# Substitutions in a minibinder designed against a MORN repeat protein

The target was a MORN repeat variant from Methanosarcinaceae, possibly a single domain of the protein.

Target sequence: MADRAILLIAVAASGCGDKDTTTYETEDGQKVQVTTGDEEGWCPVGTSWKTSNPTTGEEVSMVYTGTREVDGIQMCVMEYTSSNPADEVARVEYVFSEDSETFSWKSYYANGTVQSEMTMKDGKMTMIDENGQVTEFDQ

Starting binder sequence: MSIKSFIRFLNKHPLLFIKIMKLNKLSYEEMVKTAYEEAAEIDPEEAEEMKPDIEKFFKMYDEFLKSQ

Predicted structure:
Amino acid sequence: MADRAILLIAVAASGCGDKDTTTYETEDGQKVQVTTGDEEGWCPVGTSWKTSNPTTGEEVSMVYTGTREVDGIQMCVMEYTSSNPADEVARVEYVFSEDSETFSWKSYYANGTVQSEMTMKDGKMTMIDENGQVTEFDQ
Amino acid sequence: MSIKSFIRFLNKHPLLFIKIMKLNKLSYEEMVKTAYEEAAEIDPEEAEEMKPDIEKFFKMYDEFLKSQ
């Protein structure tokens, strides 16, 4: 028998306190909190996914934090964080346009230095390592 | 075209984004397989349609990792 565990959604609808937040627990004991923000559409600011492991204290979150304008293009900002010291990347700033043709994915070590950056602009994918070495791909 | 469909899918599905951040240290084949399977749990028809985009994204990433 293969030990493929199919991890189906264990839905525990939270009825306590807040209608726009759903909390559930995975089979391995992690708690997942999904908050739906008030804004709809391509950049639902305030929407978040947060996971926590009560045994280890690890927390991971992904949040739509706001919008900003970059080179005349309206961009959505998502922020990923992880408190797990085994994770190489502690934080990501992810910025993307509505049509998904422009984006920037910038990863940071826990000490705040840049681990890597991936940028899509004008049909060109550029990846930059921690030493500033650039690899470029045409789309 | 290209990787656009996969990026658009990631932008709408933060839990998938989180899972992809945990794929480091996997081979190209394992990264693609895992990303496809996780996307298919969300929307199997779209995952099948964007499978070439998933493959292209991770091929570029794999080439980047090997260039370091």

All structures and binding effects described here were predicted by computation, and none was measured.

Trial 1. Substituting K to E at position 4, N to V at position 11 and E to L at position 46 made the modelled interface deteriorate sharply. In the starting design, binder K4 formed a salt bridge with target E101, while N11, also in helix 1, hydrogen-bonded to target Y94, S100 and, through the backbone, Y64. The variant could not be placed reliably. Charge repulsion and lost hydrogen bonds were both plausible causes, whereas position 46 had made no lasting contact.

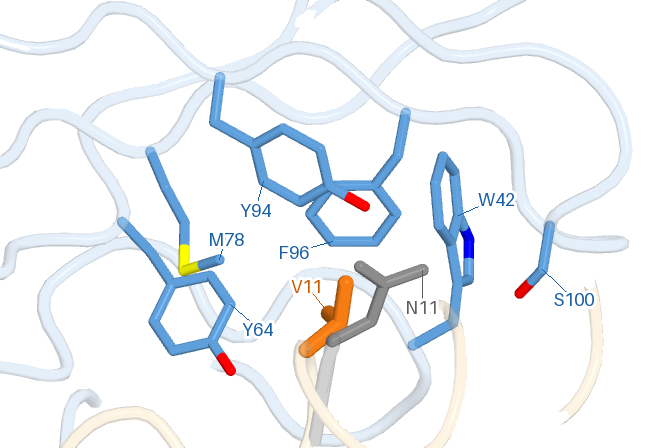
N to V at position 11, overlaid on the earlier pose, with the old side chain in gray, the new one in orange and target residues including Y64, Y94, F96 and S100 in blue. The close-ups each come from a single predicted structure, whose polar contacts are dashed; a bond that most other predictions lack is treated as absent in the text.

Trial 2. N to L at position 11 was computed to be unfavorable. Leucine still lay against target Y94 and F96, but the hydrogen bonds to Y64, Y94 and S100 disappeared. Since leucine is close to asparagine in size, the missing polar amide probably mattered more than bulk.

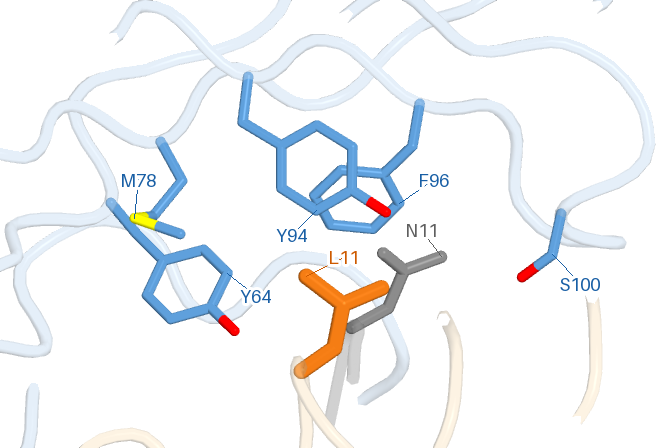
N to L at position 11, with target Y64, Y94, F96 and S100.

Trial 3. E to F at position 63, in helix 4, underperformed in silico. The ring kept the glutamate's contact with target F137 and also reached T135, but binder S67 lost its hydrogen bond to T135. The added bulk may have disturbed that polar contact.

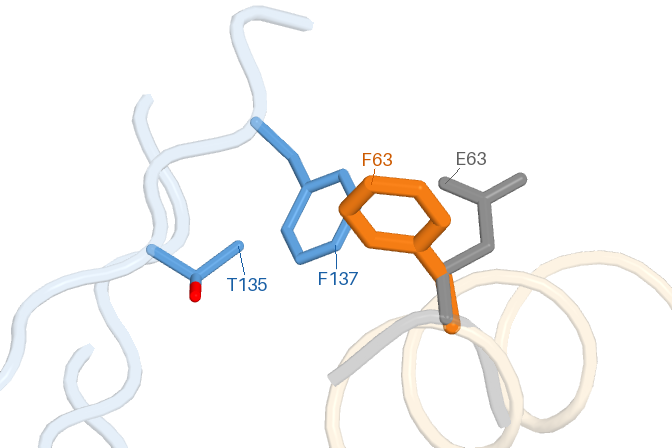
E to F at position 63, with target T135 and F137.

Trial 4. N to Q at position 11 scored below the current lead, still the starting design. Glutamine retained the hydrogen bond to target Y94 but not those to S100 and Y64. An amide alone was apparently insufficient when held one methylene farther from the backbone.

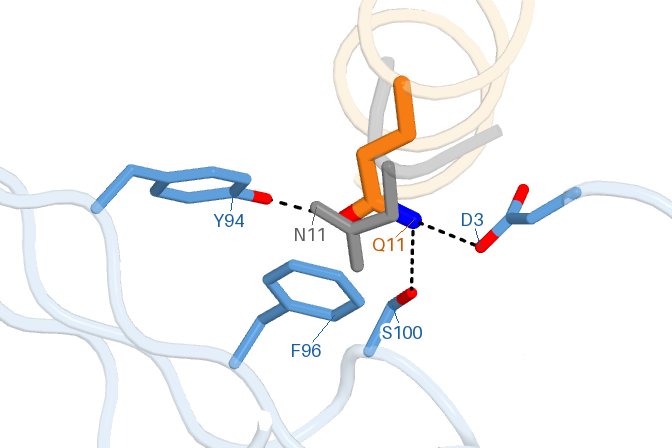
N to Q at position 11, with target Y94, F96 and S100.

Trial 5. The calculation disfavored N to M at position 11. Methionine made no hydrogen bonds and kept only the contact with target Y94. Nearby, binder I3 and I7 lost contact with target M120 and F103, respectively, suggesting that asparagine helped to seat helix 1.

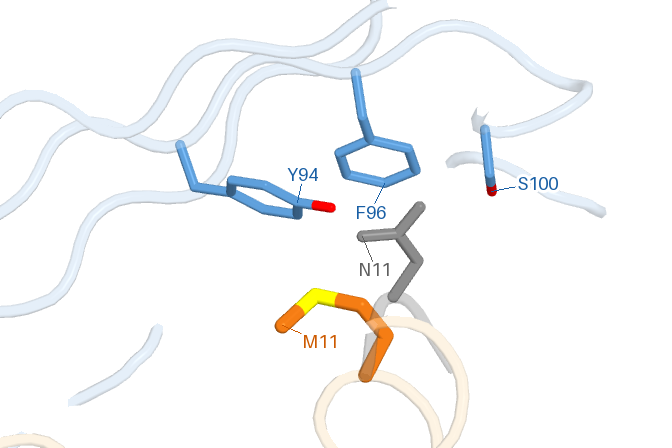
N to M at position 11, with target Y94, F96 and S100.

Trial 6. A variant combining K to N at position 4, N to M at position 11 and Y to V at position 61 scored far below the current lead. Its binding geometry was too uncertain for contacts to be assigned. Methionine alone had cost less, so losing the salt bridge to target E101 may have added to the damage. Binder Y61 only grazed target M127, but its replacement could also have contributed.

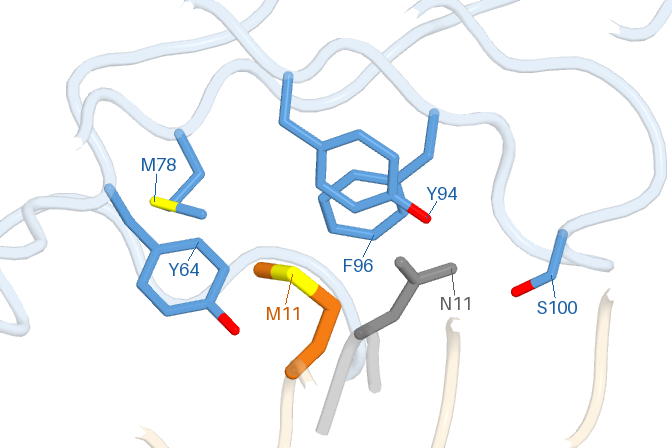
N to M at position 11, with target Y64, M78, Y94, F96 and S100.

Trial 7. L to F at position 15, in helix 2, left the modelled interface about as good as before and was not retained. The side chain exchanged target W49 for M62, while neighboring binder residues gained some contacts and lost others. The larger ring seemed to rearrange the packing without net benefit.

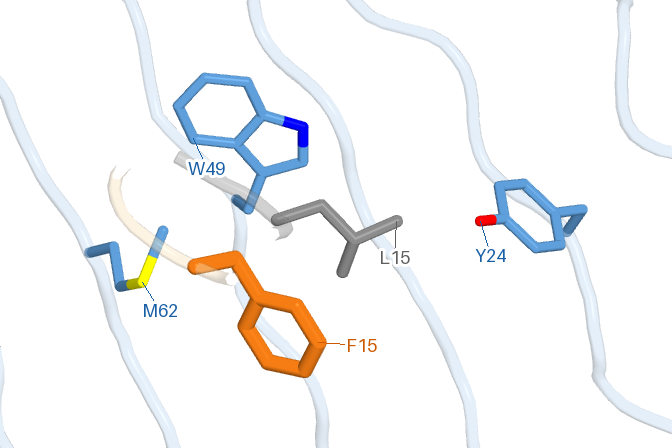
L to F at position 15, with target Y24, W49 and M62.

Trial 8. Together, I to F at position 7, I to M at position 18 and F to L at position 64 underperformed in silico. Binder F7 added target Y94 and W105 to the existing F103 contact. M18 gained target W49 and S61 but left Y80, and the smaller L64 kept target M127 and D129 while losing S116 and I128. The gains apparently did not offset the losses, although no single substitution could be blamed.

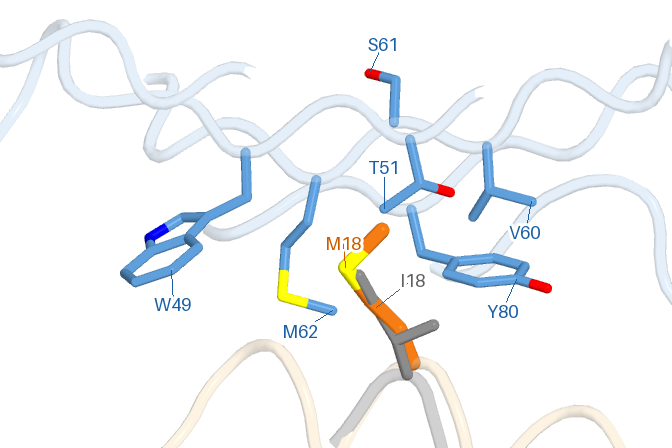
I to M at position 18, with target W49, V60, S61, M62 and Y80.

Trial 9. The combination of I to L at position 18, K to R at position 22 and F to G at position 57 was computed to be unfavorable. Binder L18 preserved the contacts with target V60, M62 and Y80. R22 kept the salt bridge to target D87 and added a hydrogen bond to Y80. Glycine, which tends to destabilize helices, removed the contact between binder F57 and target M118, making it the likeliest cause, though it was not tested alone.

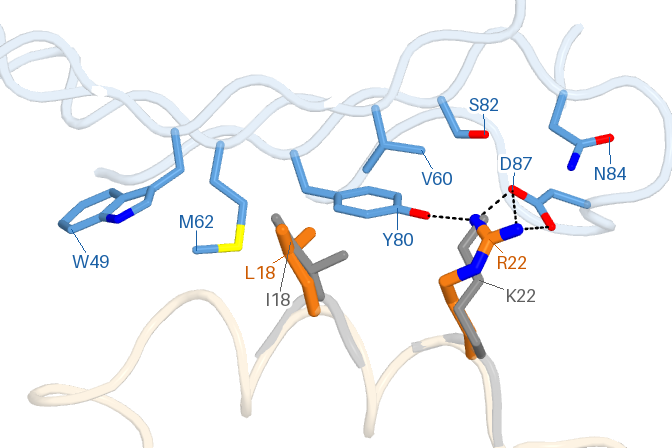
K to R at position 22 and I to L at position 18, with target V60, M62, Y80 and D87.

Trial 10. With F to L at position 17, the modelled interface improved, and the variant became the current lead. This helix 2 residue stayed against target Y94 and W105 while giving up M62. In helix 4, binder F57 gained contact with target M125, and Y61 with target M118. A smaller hydrophobic side chain may have let the binder settle better against the target's strands.

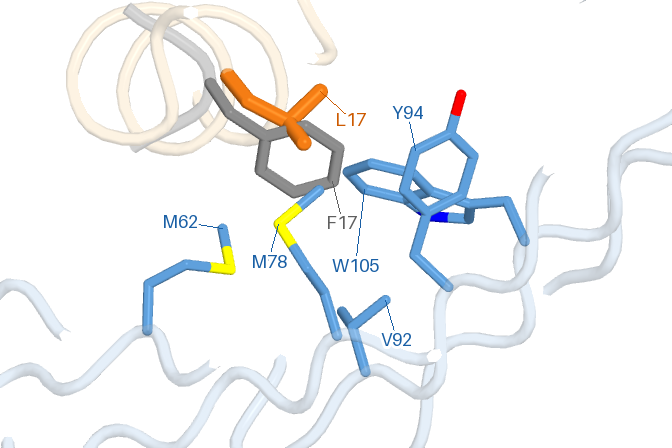
F to L at position 17, with target M62, M78, Y94 and W105.

Trial 11. M to Y at position 60, in helix 4, scored below the current lead. Tyrosine kept the contacts with target M125 and F137 and added hydrogen bonds to Q139 and the backbone of D138. Binder Y61 lost target M118, but the contacts otherwise offered little explanation for the decline.

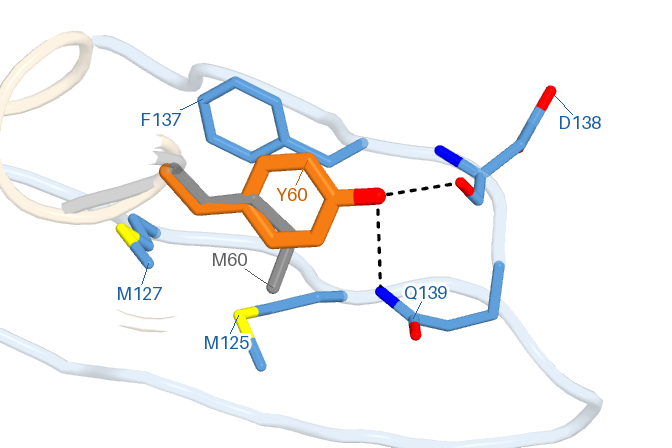
M to Y at position 60, with target M125, F137, D138 and Q139.

Trial 12. K to R at position 22, now made alone, outperformed the current lead in silico and was carried forward alongside L17. Arginine maintained the salt bridge with target D87 and also lay against V60 and Y80. Its long side chain and flat guanidinium group probably suited this meeting of an acidic loop and a hydrophobic surface. The gain came despite the loss of binder N11's backbone hydrogen bond to target Y64.

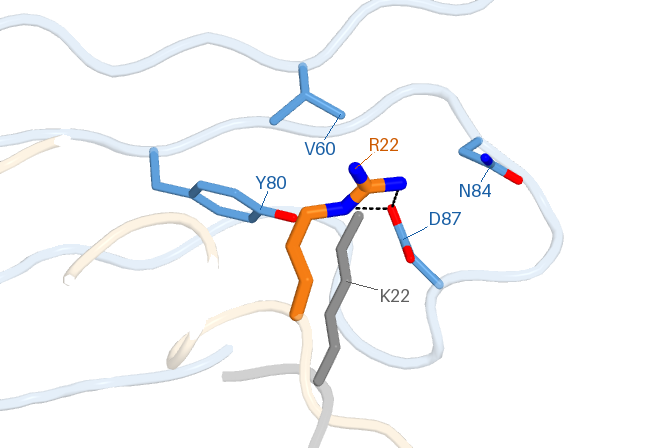
K to R at position 22, with target V60, Y80, N84 and D87.

Trial 13. M to L at position 60 was disfavored by the calculation. Leucine contacted target M125 and F137 but not Q139, which methionine reached in the current lead. Taken with the tyrosine result, this suggested that a flexible, unbranched side chain fitted better than a branched or aromatic one.

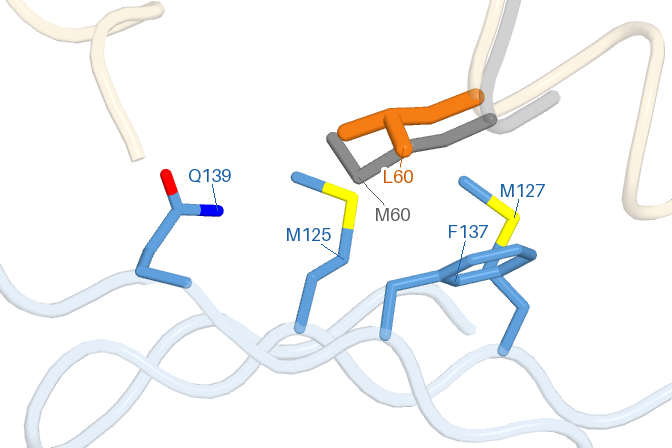
M to L at position 60, with target M125, F137 and Q139.

Trial 14. K to G at position 25 was computed to be essentially neutral and was not kept. This loop lysine had only brushed target E88, and glycine made no persistent contact. The nearby opposite charges appeared to contribute little.

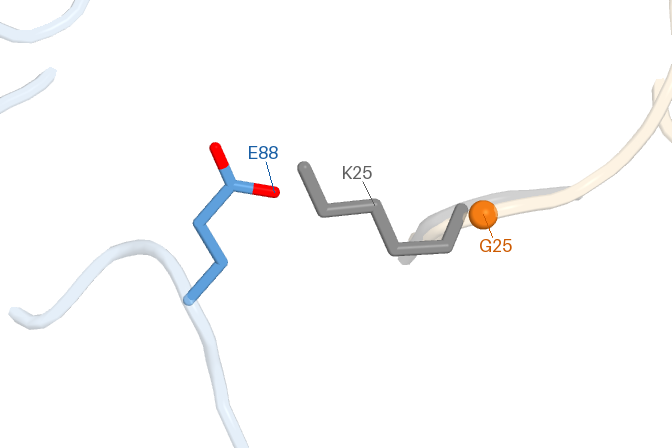
K to G at position 25, with target E88.

Trial 15. After N to F at position 11, I to E at position 18 and M to I at position 60, the modelled interface deteriorated greatly. Binder F11 reached target F103 and W105 and regained the backbone hydrogen bond to Y64, but lost the bonds to Y94 and S100. E18 left target M62 and placed a charge against V60 and Y80, where shedding water would be costly. I60 lost target Q139. Each change was a plausible liability, and their effects could not be separated.

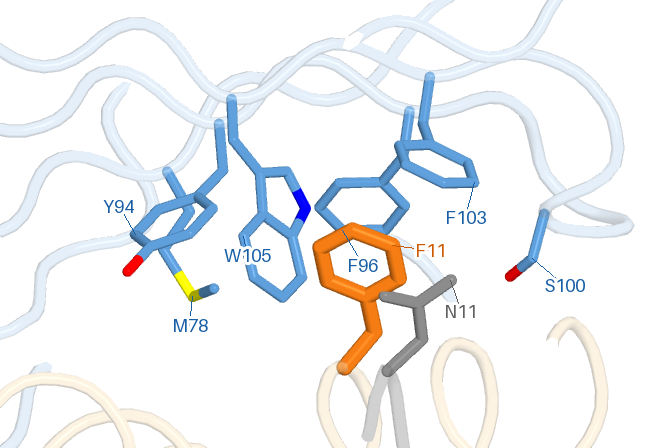
N to F at position 11, with target Y94, F96, S100, F103 and W105.

Trial 16. I to V at position 20 scored about level with the current lead, which stayed in place. Both side chains made only marginal contact with target W105, so removing a carbon from this helix 2 position probably altered little.

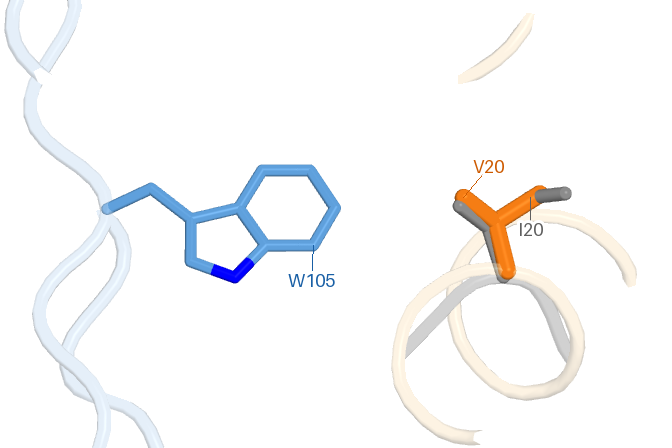
I to V at position 20, with target W105.

Trial 17. K to I at position 56, in helix 4, was strongly disfavored by the calculation. Lysine had made only glancing contact with target D138 and Q139, and isoleucine did not engage the target consistently. These contacts did not explain so large a decline. A lost attraction to the target's acidic C-terminus or an effect on the binder's own fold was possible.

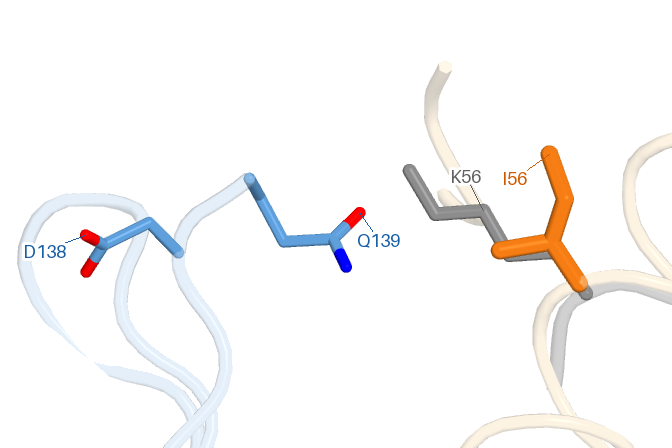
K to I at position 56, with target D138 and Q139.

Trial 18. Combining K to M at position 4, M to N at position 21 and E to M at position 41 was computed to be highly unfavorable. Binder M4 stayed beside target E101 but could not form the salt bridge. N21 hydrogen-bonded to target Y94 but lost the methionine's contacts with V92 and W105, while binder N11 lost its own bond to Y94. M41, in helix 3, only skimmed the target's N-terminal segment. The changes at positions 4 and 21 were the likelier causes, though neither was isolated.

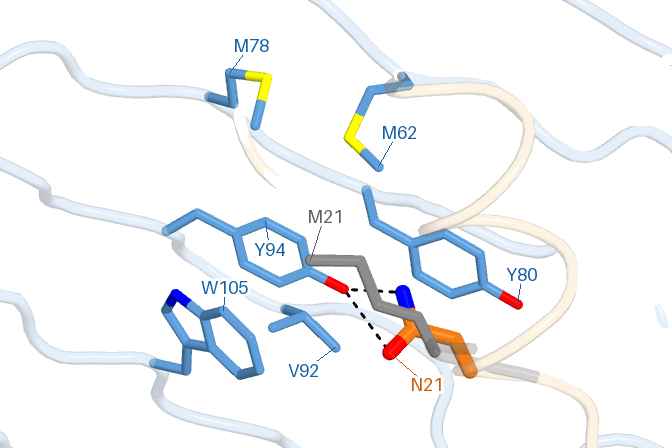
M to N at position 21, with target Y80, V92, Y94 and W105.

Trial 19. With S to N at position 5, L to Q at position 15 and M to I at position 21, the variant scored above the current lead and replaced it. Position 5 remained out of regular contact with the target, and binder Q15 lay against target W49 as leucine had. I21 kept target Y80, V92 and W105 and exchanged Y94 for V89. Elsewhere, binder M1 gained target E101 and M120, and N11 recovered its backbone hydrogen bond to target Y64, while R22 lost target Y80. Isoleucine may have suited the hydrophobic patch, but the gain could be credited only to the set.

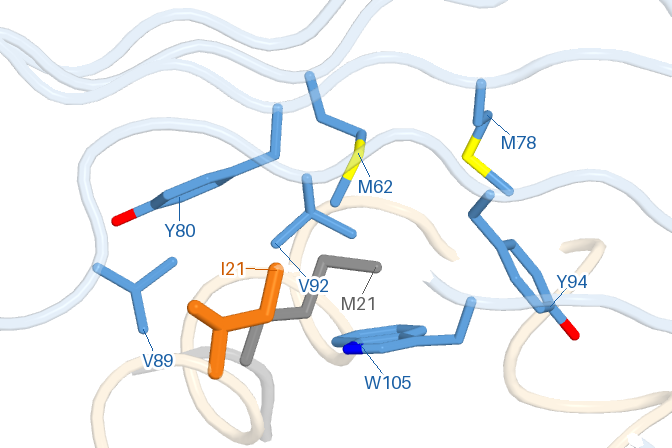
M to I at position 21, with target Y80, V89, V92, Y94 and W105.

The design from trial 19 was the best overall. It carried N5, Q15, L17, I21 and R22, far outperformed the starting design in silico, and had a confidently predicted interface.

Final binder sequence: MSIKNFIRFLNKHPQLLIKIIRLNKLSYEEMVKTAYEEAAEIDPEEAEEMKPDIEKFFKMYDEFLKSQ

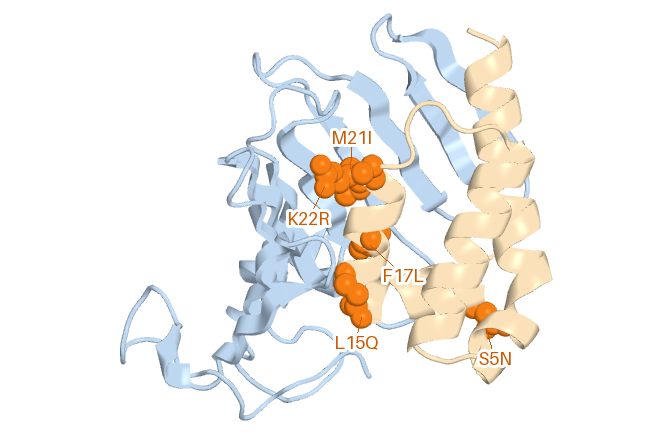
The final complex, with the target in pale blue, the binder in pale orange and the side chains that differ from the start as orange spheres.

For this target, the predictions favored hydrophobic side chains across the strands, supported by specific polar contacts. In binder helix 2, they favored aliphatic residues at positions 17, 18 and 21 against target M62, Y80, V92, Y94 and W105, with leucine preferred to phenylalanine at 17. Arginine was preferred to lysine at 22, opposite target D87. In helix 1, asparagine at 11 beat every alternative tried, probably because it alone hydrogen-bonded to both target Y94 and S100. The best design also kept binder I7 against target F103 and K4 paired with target E101. In helix 4, binder F57, M60 and F64 covered target M118, M125, M127 and F137, and S67 hydrogen-bonded to target T135. Binder positions 15, 20 and 25 tolerated the changes tried.

The calculations argued against replacing binder N11 or M60, and against isoleucine at 56 or phenylalanine at 63. On weaker evidence from combined substitutions, they also disfavored removing the positive charge at 4, placing glutamate at 18 or asparagine at 21, and shrinking F57 or F64. Added contacts alone were not a reliable sign of better predicted binding.